# Side-chain changes in an antibody Fv against a Polaribacter plasmid stabilization protein

A tryptophan on an N-terminal strand marks the site addressed here on the target, a plasmid stabilization protein from Polaribacter. The rest of the site is mostly helical and mixes hydrophobic and charged side chains.

Target sequence: MIIKWTDLAYDSFEDEIDFIINKWNKKEALKFSVLVQGFLILLEENPYLGKMSSYKGFRQFVLSTQTKIWYKIDEKMEIIYISFFWNNKKHPTNLIKYLK

Starting antibody Fv: VH: EVQLVESGGGVVQPGGSLRLSCVASGFTFSSSEMNWVRQAPGKGLEWVAFVRAYTGRKYYAESVRGRFTISRDDSKNTVFLQMDSLRPEDTAIYYCAKNLSFKYPVPLRIVFEHWGQGTLVTVSS VL: QSALTQPASVSGSPGQSITISCTGTTSDVGDLDDVSWYQQHPGKAPKAIIFDVSKRPSGISNRFSGSKFGNTASLTISGLQAEDEADYYCAALDDFLNALFGGGTKVTVL

Predicted structure:
Amino acid sequence: MIIKWTDLAYDSFEDEIDFIINKWNKKEALKFSVLVQGFLILLEENPYLGKMSSYKGFRQFVLSTQTKIWYKIDEKMEIIYISFFWNNKKHPTNLIKYLK
Amino acid sequence: EVQLVESGGGVVQPGGSLRLSCVASGFTFSSSEMNWVRQAPGKGLEWVAFVRAYTGRKYYAESVRGRFTISRDDSKNTVFLQMDSLRPEDTAIYYCAKNLSFKYPVPLRIVFEHWGQGTLVTVSS
Amino acid sequence: QSALTQPASVSGSPGQSITISCTGTTSDVGDLDDVSWYQQHPGKAPKAIIFDVSKRPSGISNRFSGSKFGNTASLTISGLQAEDEADYYCAALDDFLNALFGGGTKVTVL
């Protein structure tokens, strides 16, 4: 399947990078970026790697101890939409805003 | 055939300003991350600035932070370097460089895949 | 200034193999496979010859190879030829998003 990124996915990815840089350093942020790239290559061939969530259509995958990636599959178009990156240190009520 | 063509170099007095341009062709510019790298006469390479694709977030070497501004115009396939408060130590050939493209964004991984010919900036009285 | 240390010069005869070292810190070199190498002939722009420690871009001869052990990356040029006479720079990223270049190594073909 083809992978496409939403605007929220780009923004939340960059926010995770900035979070990691501020908390640790750029080298840890680079490691996270490489981890994301590796996961997306696998996801392209294995769309169902992420667990189905309690929110209809959304799948989630644990990328690291702090970060999950959320995505949806358009089966008709054979497209995987990367929806957003979520840091589990954030308040859970903010997650619901992204799931709409 | 990737091409990167720099322009805007010249001779300027200390404290002056110059704006460099780099026009790109032969690749999808809007998804590519762009750099400026300089080389003082007889010296080695020094990274100057980097601009991310998509979000347009900008990064600078400490030696130029607050004086130089990188920007991009995806509609013109062009990256810019605005250089203000120029000093004699800014004298160098300035190269535009394209990062190696990855299948997915890796915004902190800098591999200078393609280089332009460079443009000379001389800062002297 | 540069945090990556290269020898100032390396020389060899045609047909020999030479190795250029690039030494940095654990955080800059040791922990990640993010080292790249650039060749620059006099008066010309640099050209990428190795990335991710050991990978060659399309069009780069297999006479160029890269490796890493501990905090030292190495570029090896086998079957040395006259056109290999150039300056060679290693690069990596530091903790502050700066690209670090080595000071450069002048290769002379005797």
């Amino acid at each position: 399947m083809i992978i496409k990124w939403t605007d929220l996915a780009y923004d939340s990815f960059e926010d995770e990078i900035d979070f990691i840089i501020n908390k640790w350093n750029k080298k840890e942020a680079l490691k996270f970026s490489v981890l994301v790239q590796g996961f997306l290559i696998l996801l392209e061939e294995n769309p169902y790697l992420g667990k189905m969530s309690s929110y209809k259509g959304f799948r989630q995958f644990v990328l690291s101890t702090q970060t999950k990636i959320w995505y949806k599959i358009d089966e008709k178009m054979e497209i995987i939409y990367i929806s957003f990156f979520w840091n589990n240190k954030k308040h859970p009520t903010n997650l619901i805003k992204y799931l709409k | 055939e990737v091409q990167l063509v720099e322009s805007g170099g010249g001779v300027v007095q200390p404290g002056g300003s110059l704006r460099l341009s780099c026009v790109a062709s032969g690749f999808t510019f809007s998804s590519s991350e762009m750099n400026w790298v300089r080389q003082a006469p007889g010296k080695g390479l020094e990274w100057v600035a980097f601009v991310r694709a998509y979000t347009g977030r900008k990064y600078y070497a400490e030696s130029v932070r607050g004086r130089f501004t990188i920007s991009r115009d995806d509609s013109k396939n062009t990256v810019f370097l605005q250089m203000d408060s120029l000093r004699p130590e800014d004298t160098a050939i300035y190269y535009c460089a394209k990062n190696l493209s990855f299948k997915y964004p890796v915004p902190l991984r800098i591999v200078f895949e393609h280089w332009g010919q460079g443009t000379l900036v001389t800062v002297s009285s | 200034q540069s945090a990556l240390t290269q020898p100032a010069s390396v020389s060899g005869s045609p047909g020999q193999s030479i190795t250029i070292s690039c030494t940095g810190t654990t955080s800059d070199v040791g922990d990640l496979d993010d080292v790249s190498w650039y060749q620059q002939h006099p008066g010309k722009a640099p050209k990428a010859i190795i990335f991710d420690v050991s990978k060659r871009p399309s069009g780069i001869s297999n006479r160029f190879s890269g490796s890493k052990f501990g905090n030292t990356a190495s570029l090896t040029i086998s079957g040395l030829q006259a056109e290999d006479e150039a300056d060679y720079y290693c690069a990596a990223l530091d903790d502050f998003l700066n690209a670090l270049f080595g000071g450069g190594t002048k290769v002379t073909v005797l």

Structures and effects on binding all come from computational prediction, and none is measured. Residues are numbered sequentially along each chain, rather than by an antibody convention. Binder residues are labelled heavy or light, and each step is built on and compared with the best design so far.

## 1. Heavy V106Q

Heavy V106, in CDR-H3, rests against target Q37. With glutamine in its place, predicted affinity is higher, and the change is kept. Heavy Q106 forms a hydrogen bond to target Q37, which suggests that this polar helix residue is better matched by another amide than by a small hydrocarbon.

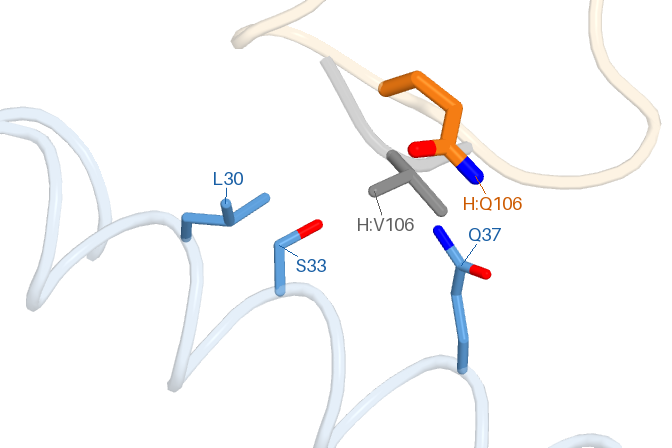
Heavy V106Q near target L30, S33 and Q37, with the old side chain in gray, the new one in orange and target residues in blue. Only one of the repeated predictions is pictured each time, with dashes for its possible hydrogen bonds; some don't hold up in repeat predictions, and the text doesn't count them.

## 2. Heavy R57Q/P107W

Heavy R57, in CDR-H2, forms salt bridges with target D11, D15 and D18, bonds to the D11 backbone and lies against E14. Heavy P107, in CDR-H3, contacts target F13 and I17. The pair of changes is predicted to be deleterious and is dropped.

Heavy Q57 only grazes target E14, while heavy W107 meets target I17 and I21 but not F13. Lost charge pairing is a plausible cause, although the bulky tryptophan may also contribute.

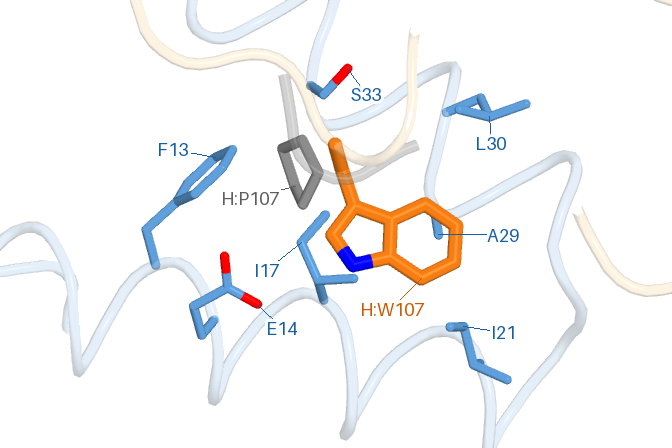
Heavy P107W among target residues including F13, I17, I21 and S33.

## 3. Heavy Y54H

Histidine replaces heavy Y54, a CDR-H2 residue lying against target Y10. The change is predicted to be beneficial and is carried forward. Heavy H54 touches the same tyrosine, while heavy L108 leaves target I17 and light D31 loses its salt bridge to target K27. The smaller ring may fit better, but the contacts do not explain the gain.

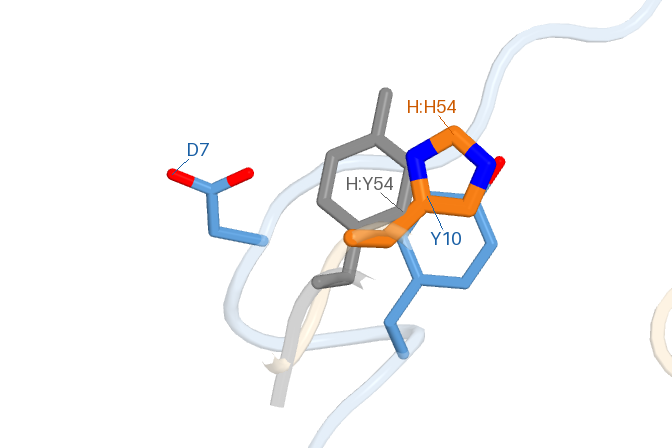
Heavy Y54H beside target D7 and Y10.

## 4. Light L97G

This change removes a CDR-L3 side chain that contacts target I21 and K26. Predicted affinity is about the same, so leucine stays. Glycine makes only marginal contact with target K26, but heavy L108 now reaches target I17 and I21, and light D31 pairs with target K27. These contacts may compensate for the missing leucine.

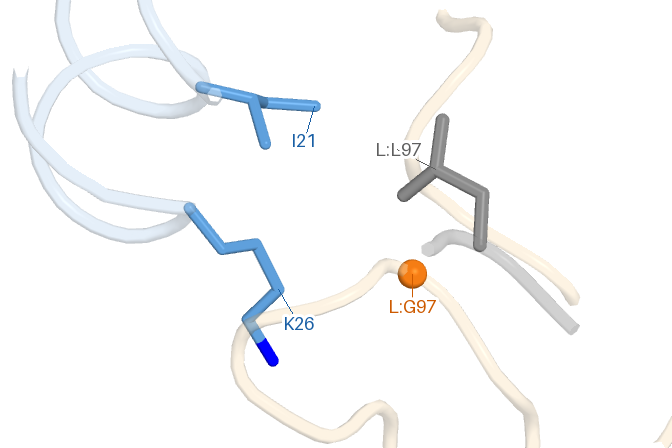
Light L97G with target I21 and K26.

## 5. Heavy Y104G

Heavy Y104, in CDR-H3, lies against target I3 and L40 and forms a hydrogen bond to target E44. Predicted affinity is much lower with glycine, and the change is discarded. Heavy G104 merely brushes target Q37, and heavy P107 loses target I17. Removing the ring probably uncovers a hydrophobic patch, and glycine may also loosen the loop.

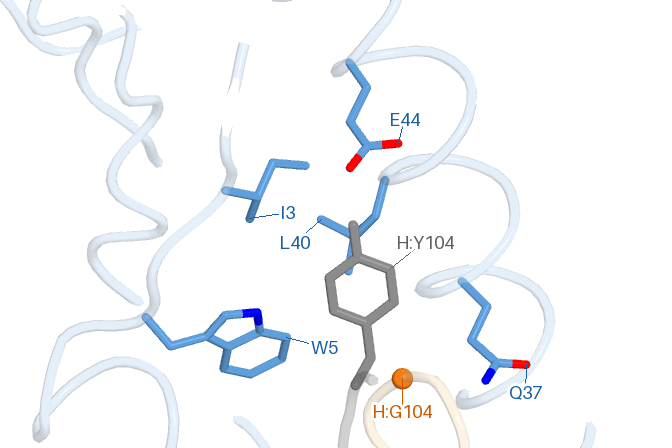
Heavy Y104G with target I3, W5, Q37, L40 and E44.

## 6. Heavy Y104F/I110G

Heavy Y104 gives up its hydroxyl, the likely partner of target E44, and heavy I110, which has no stable target contact, becomes glycine. Together they give higher predicted affinity, and both enter the best design so far.

Heavy F104 retains target I3 and L40 and rests against E44. Around target E14, heavy Y59 gains a hydrogen bond and heavy R109 a salt bridge, while heavy T55 and R57 lose such interactions. Read alongside step 5, this suggests that the ring matters more than the hydroxyl, although neither change can be credited alone.

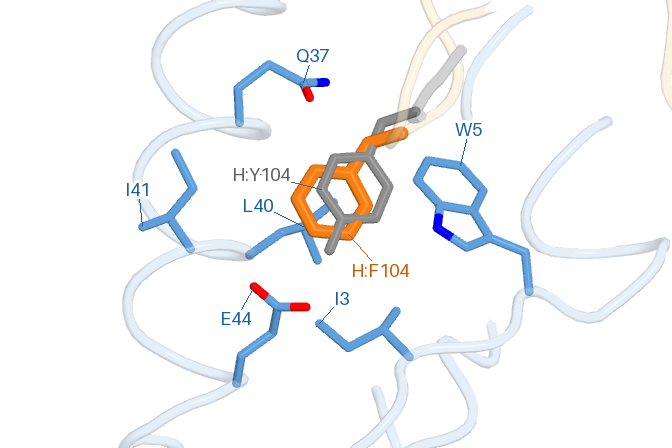
Heavy Y104F with target I3, W5, Q37, L40, I41 and E44.

## 7. Heavy H54Y/T55S and light D31E

Heavy H54 by now both touches target Y10 and forms a hydrogen bond to it. Heavy T55 contacts target Y10 and D11, and light D31 lies against target K27. Predicted affinity is lower after the three changes, and none is kept.

Heavy Y54 lacks the hydrogen bond, heavy S55 retains only target D11, and light E31 hardly reaches target K27. The result agrees with the preference for histidine in step 3, but any of these losses could matter.

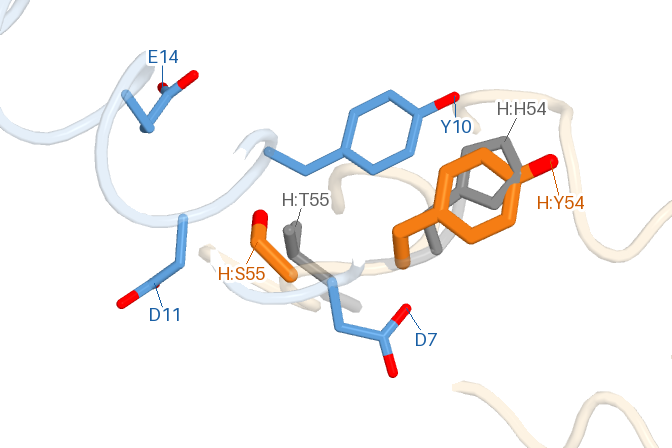
Heavy H54Y/T55S near target D7, Y10, D11 and E14.

## 8. Heavy K103Y/P107Q and light D95Y

Heavy K103 forms a salt bridge with target E44, heavy P107 sits against target F13, I17 and S33, and light D95 skims target I21 and K26. The combination is predicted to be strongly deleterious and is set aside.

The Fv cannot be placed reliably on the target, so no new contacts can be assigned. Heavy P107 is also replaced in step 2, which hints that proline is useful here, but neither step isolates it.

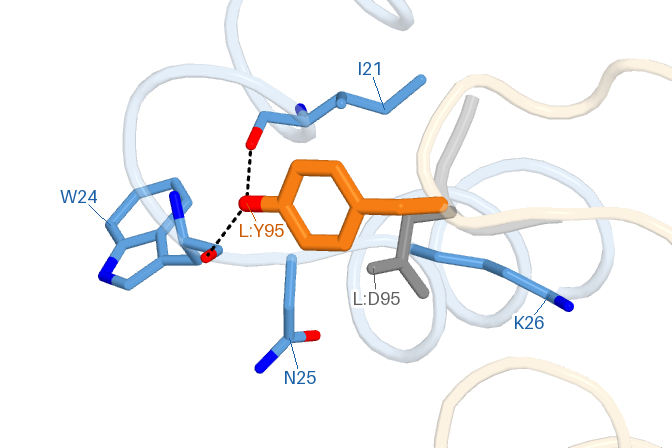
Light D95Y with target I21, W24, N25 and K26.

## 9. Heavy P105L

Heavy P105, in CDR-H3, nestles against the aromatic rings of target W5 and Y10. Leucine gives much lower predicted affinity, so proline remains.

Heavy L105 contacts target W5, F13 and Q37, but heavy K103 loses its salt bridge to target E44, and heavy F104 loses target I3 and E44. Proline's compact ring and restricted backbone probably hold these neighbours in place, which hydrophobic bulk alone does not achieve.

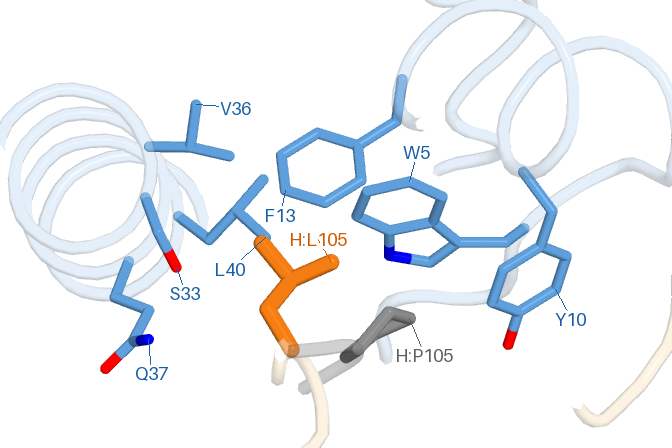
Heavy P105L among target residues including W5, Y10, F13 and Q37.

## 10. Heavy S31D

Aspartate replaces heavy S31, a CDR-H1 residue without a persistent target contact. The change is predicted to be neutral and is not adopted. Heavy D31 does not engage the target either, which probably accounts for the lack of effect, although a salt bridge appears between light D31 and target K27.

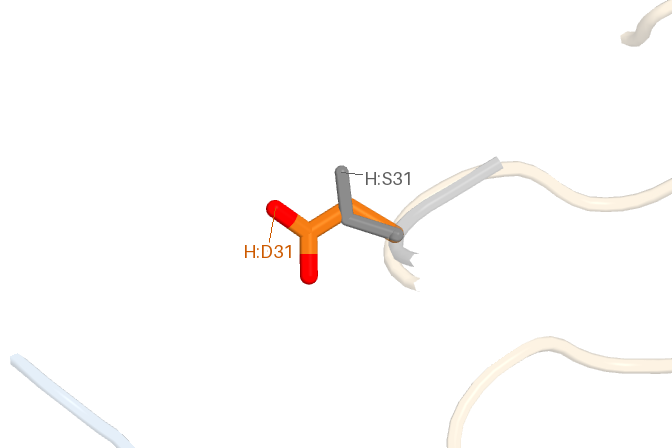
Heavy S31D, with no target residue near enough to be drawn.

## 11. Heavy P105I/L108Y and light D34S

Heavy P105 contacts target W5 and Y10, whereas heavy L108 and light D34 only graze target L30 and K26, respectively. Predicted affinity is lower with these changes, and the best design so far stands.

Heavy I105 touches target W5, Y10 and F13, heavy Y108 remains peripheral, and light S34 has no stable contact. As in step 9, heavy F104 loses target I3 and E44. This again points to proline as a support for the loop, though the other changes may share responsibility.

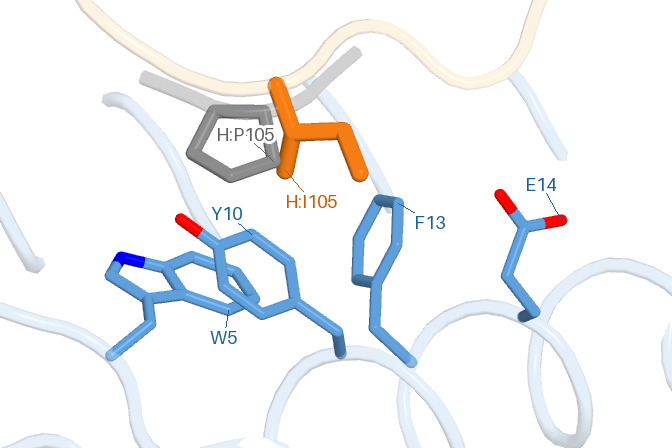
Heavy P105I with target W5, Y10, F13 and E14.

## 12. Heavy E33D and light V35A/A99P

These positions lie in CDR-H1, CDR-L1 and CDR-L3, respectively, and none contacts the target consistently. The set is predicted to be beneficial, and all three changes are carried forward.

The new residues also lack stable contacts, and the salt bridge from heavy R109 to target E14 disappears, as do contacts from light S27 and L32 to target K26. The contacts therefore do not explain the gain, though an indirect effect on loop shape is possible.

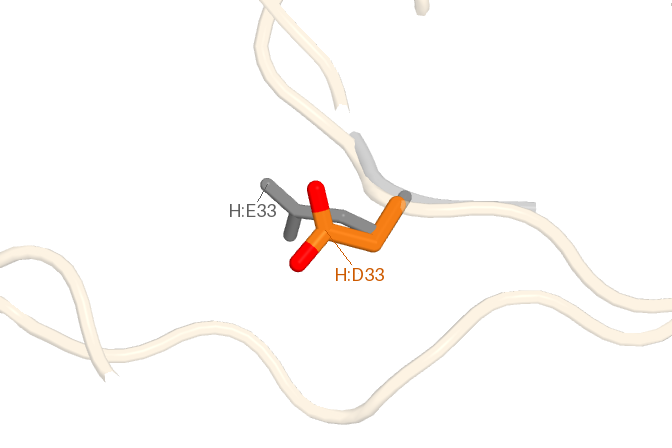
Heavy E33D, with no target residue within drawing range.

## 13. Heavy T55E and light D94E/L97M

Heavy T55 rests on target Y10 and D11, light D94 brushes target K26, and light L97 contacts target I21, K26 and L30. Predicted affinity is much lower for this variant, which is dropped.

The new light-chain residues keep the same partners, but heavy E55 no longer engages the target. Repulsion between the added carboxylate and the acidic helix around target D11 is a reasonable inference, although this change is not tested alone.

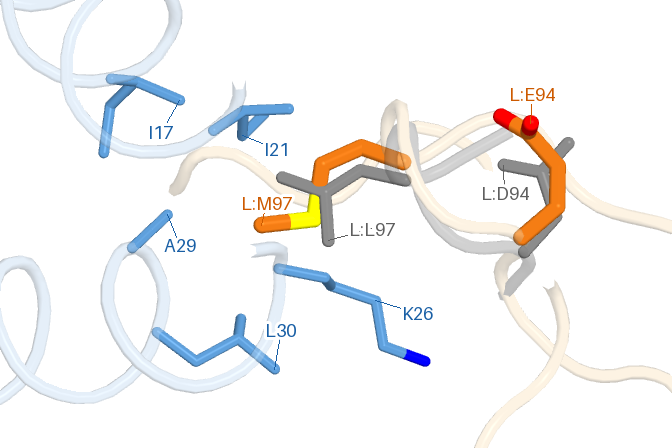
Light D94E/L97M with target I17, I21, K26, A29 and L30.

## 14. Heavy R52I

Heavy R52, in CDR-H2, forms a salt bridge with target E14. Its replacement by isoleucine is predicted to be strongly deleterious, and arginine is retained.

Heavy I52 touches target E14 but cannot balance its charge. Hydrogen bonds from heavy Y59 to target E14 and from heavy Q106 to target S33 also vanish. The arginine thus appears to anchor a wider polar network.

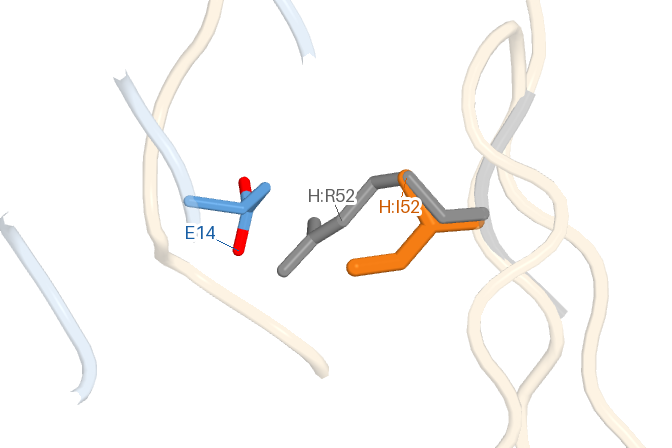
Heavy R52I beside target E14.

## 15. Heavy R57F and light F96L

Heavy R57 pairs with target D11, D15 and D18, and light F96 lies against target I21. With both changed, predicted affinity is lower, and neither change is kept.

Heavy F57 rests on target E14 without any salt bridge, and light L96 scarcely reaches target I21. As in step 2, the acidic helix loses a positive partner. That is a likely cost, though in both steps a second change clouds the attribution.

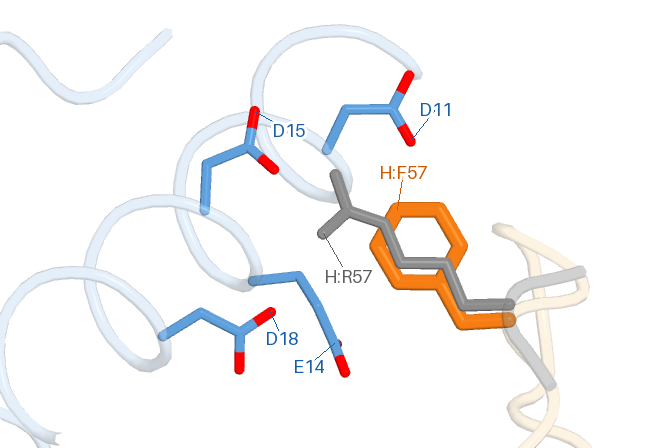
Heavy R57F with target D11, E14, D15 and D18.

## 16. Heavy N99D

Heavy N99, at the base of CDR-H3, has no lasting contact with the target. Aspartate here is predicted to be deleterious and is not adopted.

Heavy D99 also stays clear of the target, yet the interface shifts. Despite some new contacts, heavy H54 loses its hydrogen bond to target Y10, heavy K103 its salt bridge to target E44, and heavy F104 its contact with target I3. The added charge may alter how the loop sits.

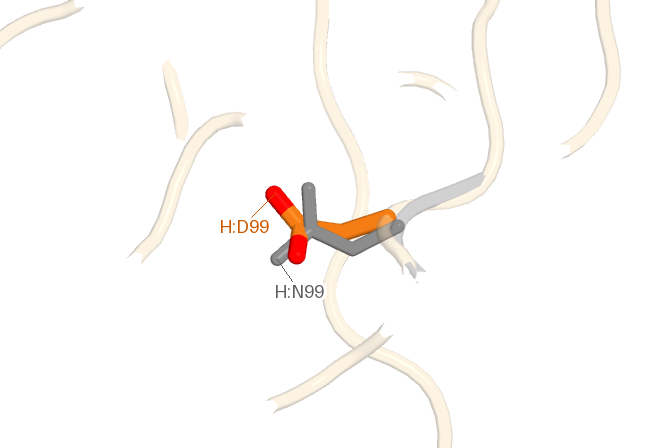
Heavy N99D, with the old binder laid onto the new pose and no target residue close enough to be drawn.

## 17. Light D95Q

Light D95, in CDR-L3, makes only glancing contact with target I21 and K26. Predicted affinity is essentially unchanged with glutamine, so aspartate stays. Light Q95 is just as peripheral, and the backbone of light V29 gains a hydrogen bond to target K26. Charge at this position seems to matter little.

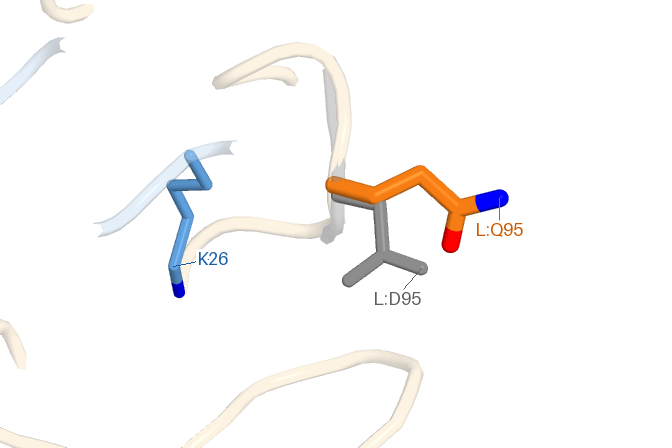
Light D95Q beside target K26.

## Final design and what the predictions favor

The best design overall comes from step 12 and carries heavy E33D/Y54H/Y104F/V106Q/I110G and light V35A/A99P. Its predicted affinity is much higher than that of the starting Fv, and its interface is modelled with confidence.

Final sequence: VH: EVQLVESGGGVVQPGGSLRLSCVASGFTFSSSDMNWVRQAPGKGLEWVAFVRAHTGRKYYAESVRGRFTISRDDSKNTVFLQMDSLRPEDTAIYYCAKNLSFKFPQPLRGVFEHWGQGTLVTVSS VL: QSALTQPASVSGSPGQSITISCTGTTSDVGDLDDASWYQQHPGKAPKAIIFDVSKRPSGISNRFSGSKFGNTASLTISGLQAEDEADYYCAALDDFLNPLFGGGTKVTVL

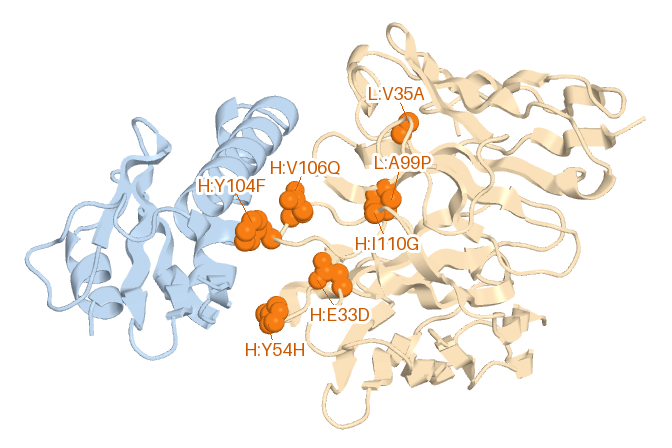
The whole final complex, with the target in pale blue, the binder in pale orange and side chains that differ from the start as orange spheres.

Along the acidic helix, the predictions favor positive charge and hydrogen-bond donors. Heavy R52 and Y59 engage target E14, heavy R57 spans target D11, D15 and D18, and heavy R109 also pairs with target D18. Of these, only heavy R52 is supported by a change made alone. Nearby, histidine is preferred to tyrosine at heavy position 54, against target Y10.

In CDR-H3, they favor an aromatic ring at heavy position 104 over target I3 and L40, proline at heavy 105 against target W5 and Y10, and glutamine at heavy 106 to bond with target S33 and Q37. Heavy K103, paired with target E44, and heavy P107, on target F13 and I17, flank this core, though the evidence for them comes from combined changes.

The light chain covers target I21, K26 and L30 and appears more tolerant, at least at light positions 95 and 97. The predictions argue against removing the CDR-H2 arginines, stripping the ring from heavy position 104, or exchanging heavy P105 for a branched aliphatic residue. They also disfavor an acidic side chain at heavy position 99 and, less certainly, at heavy 55.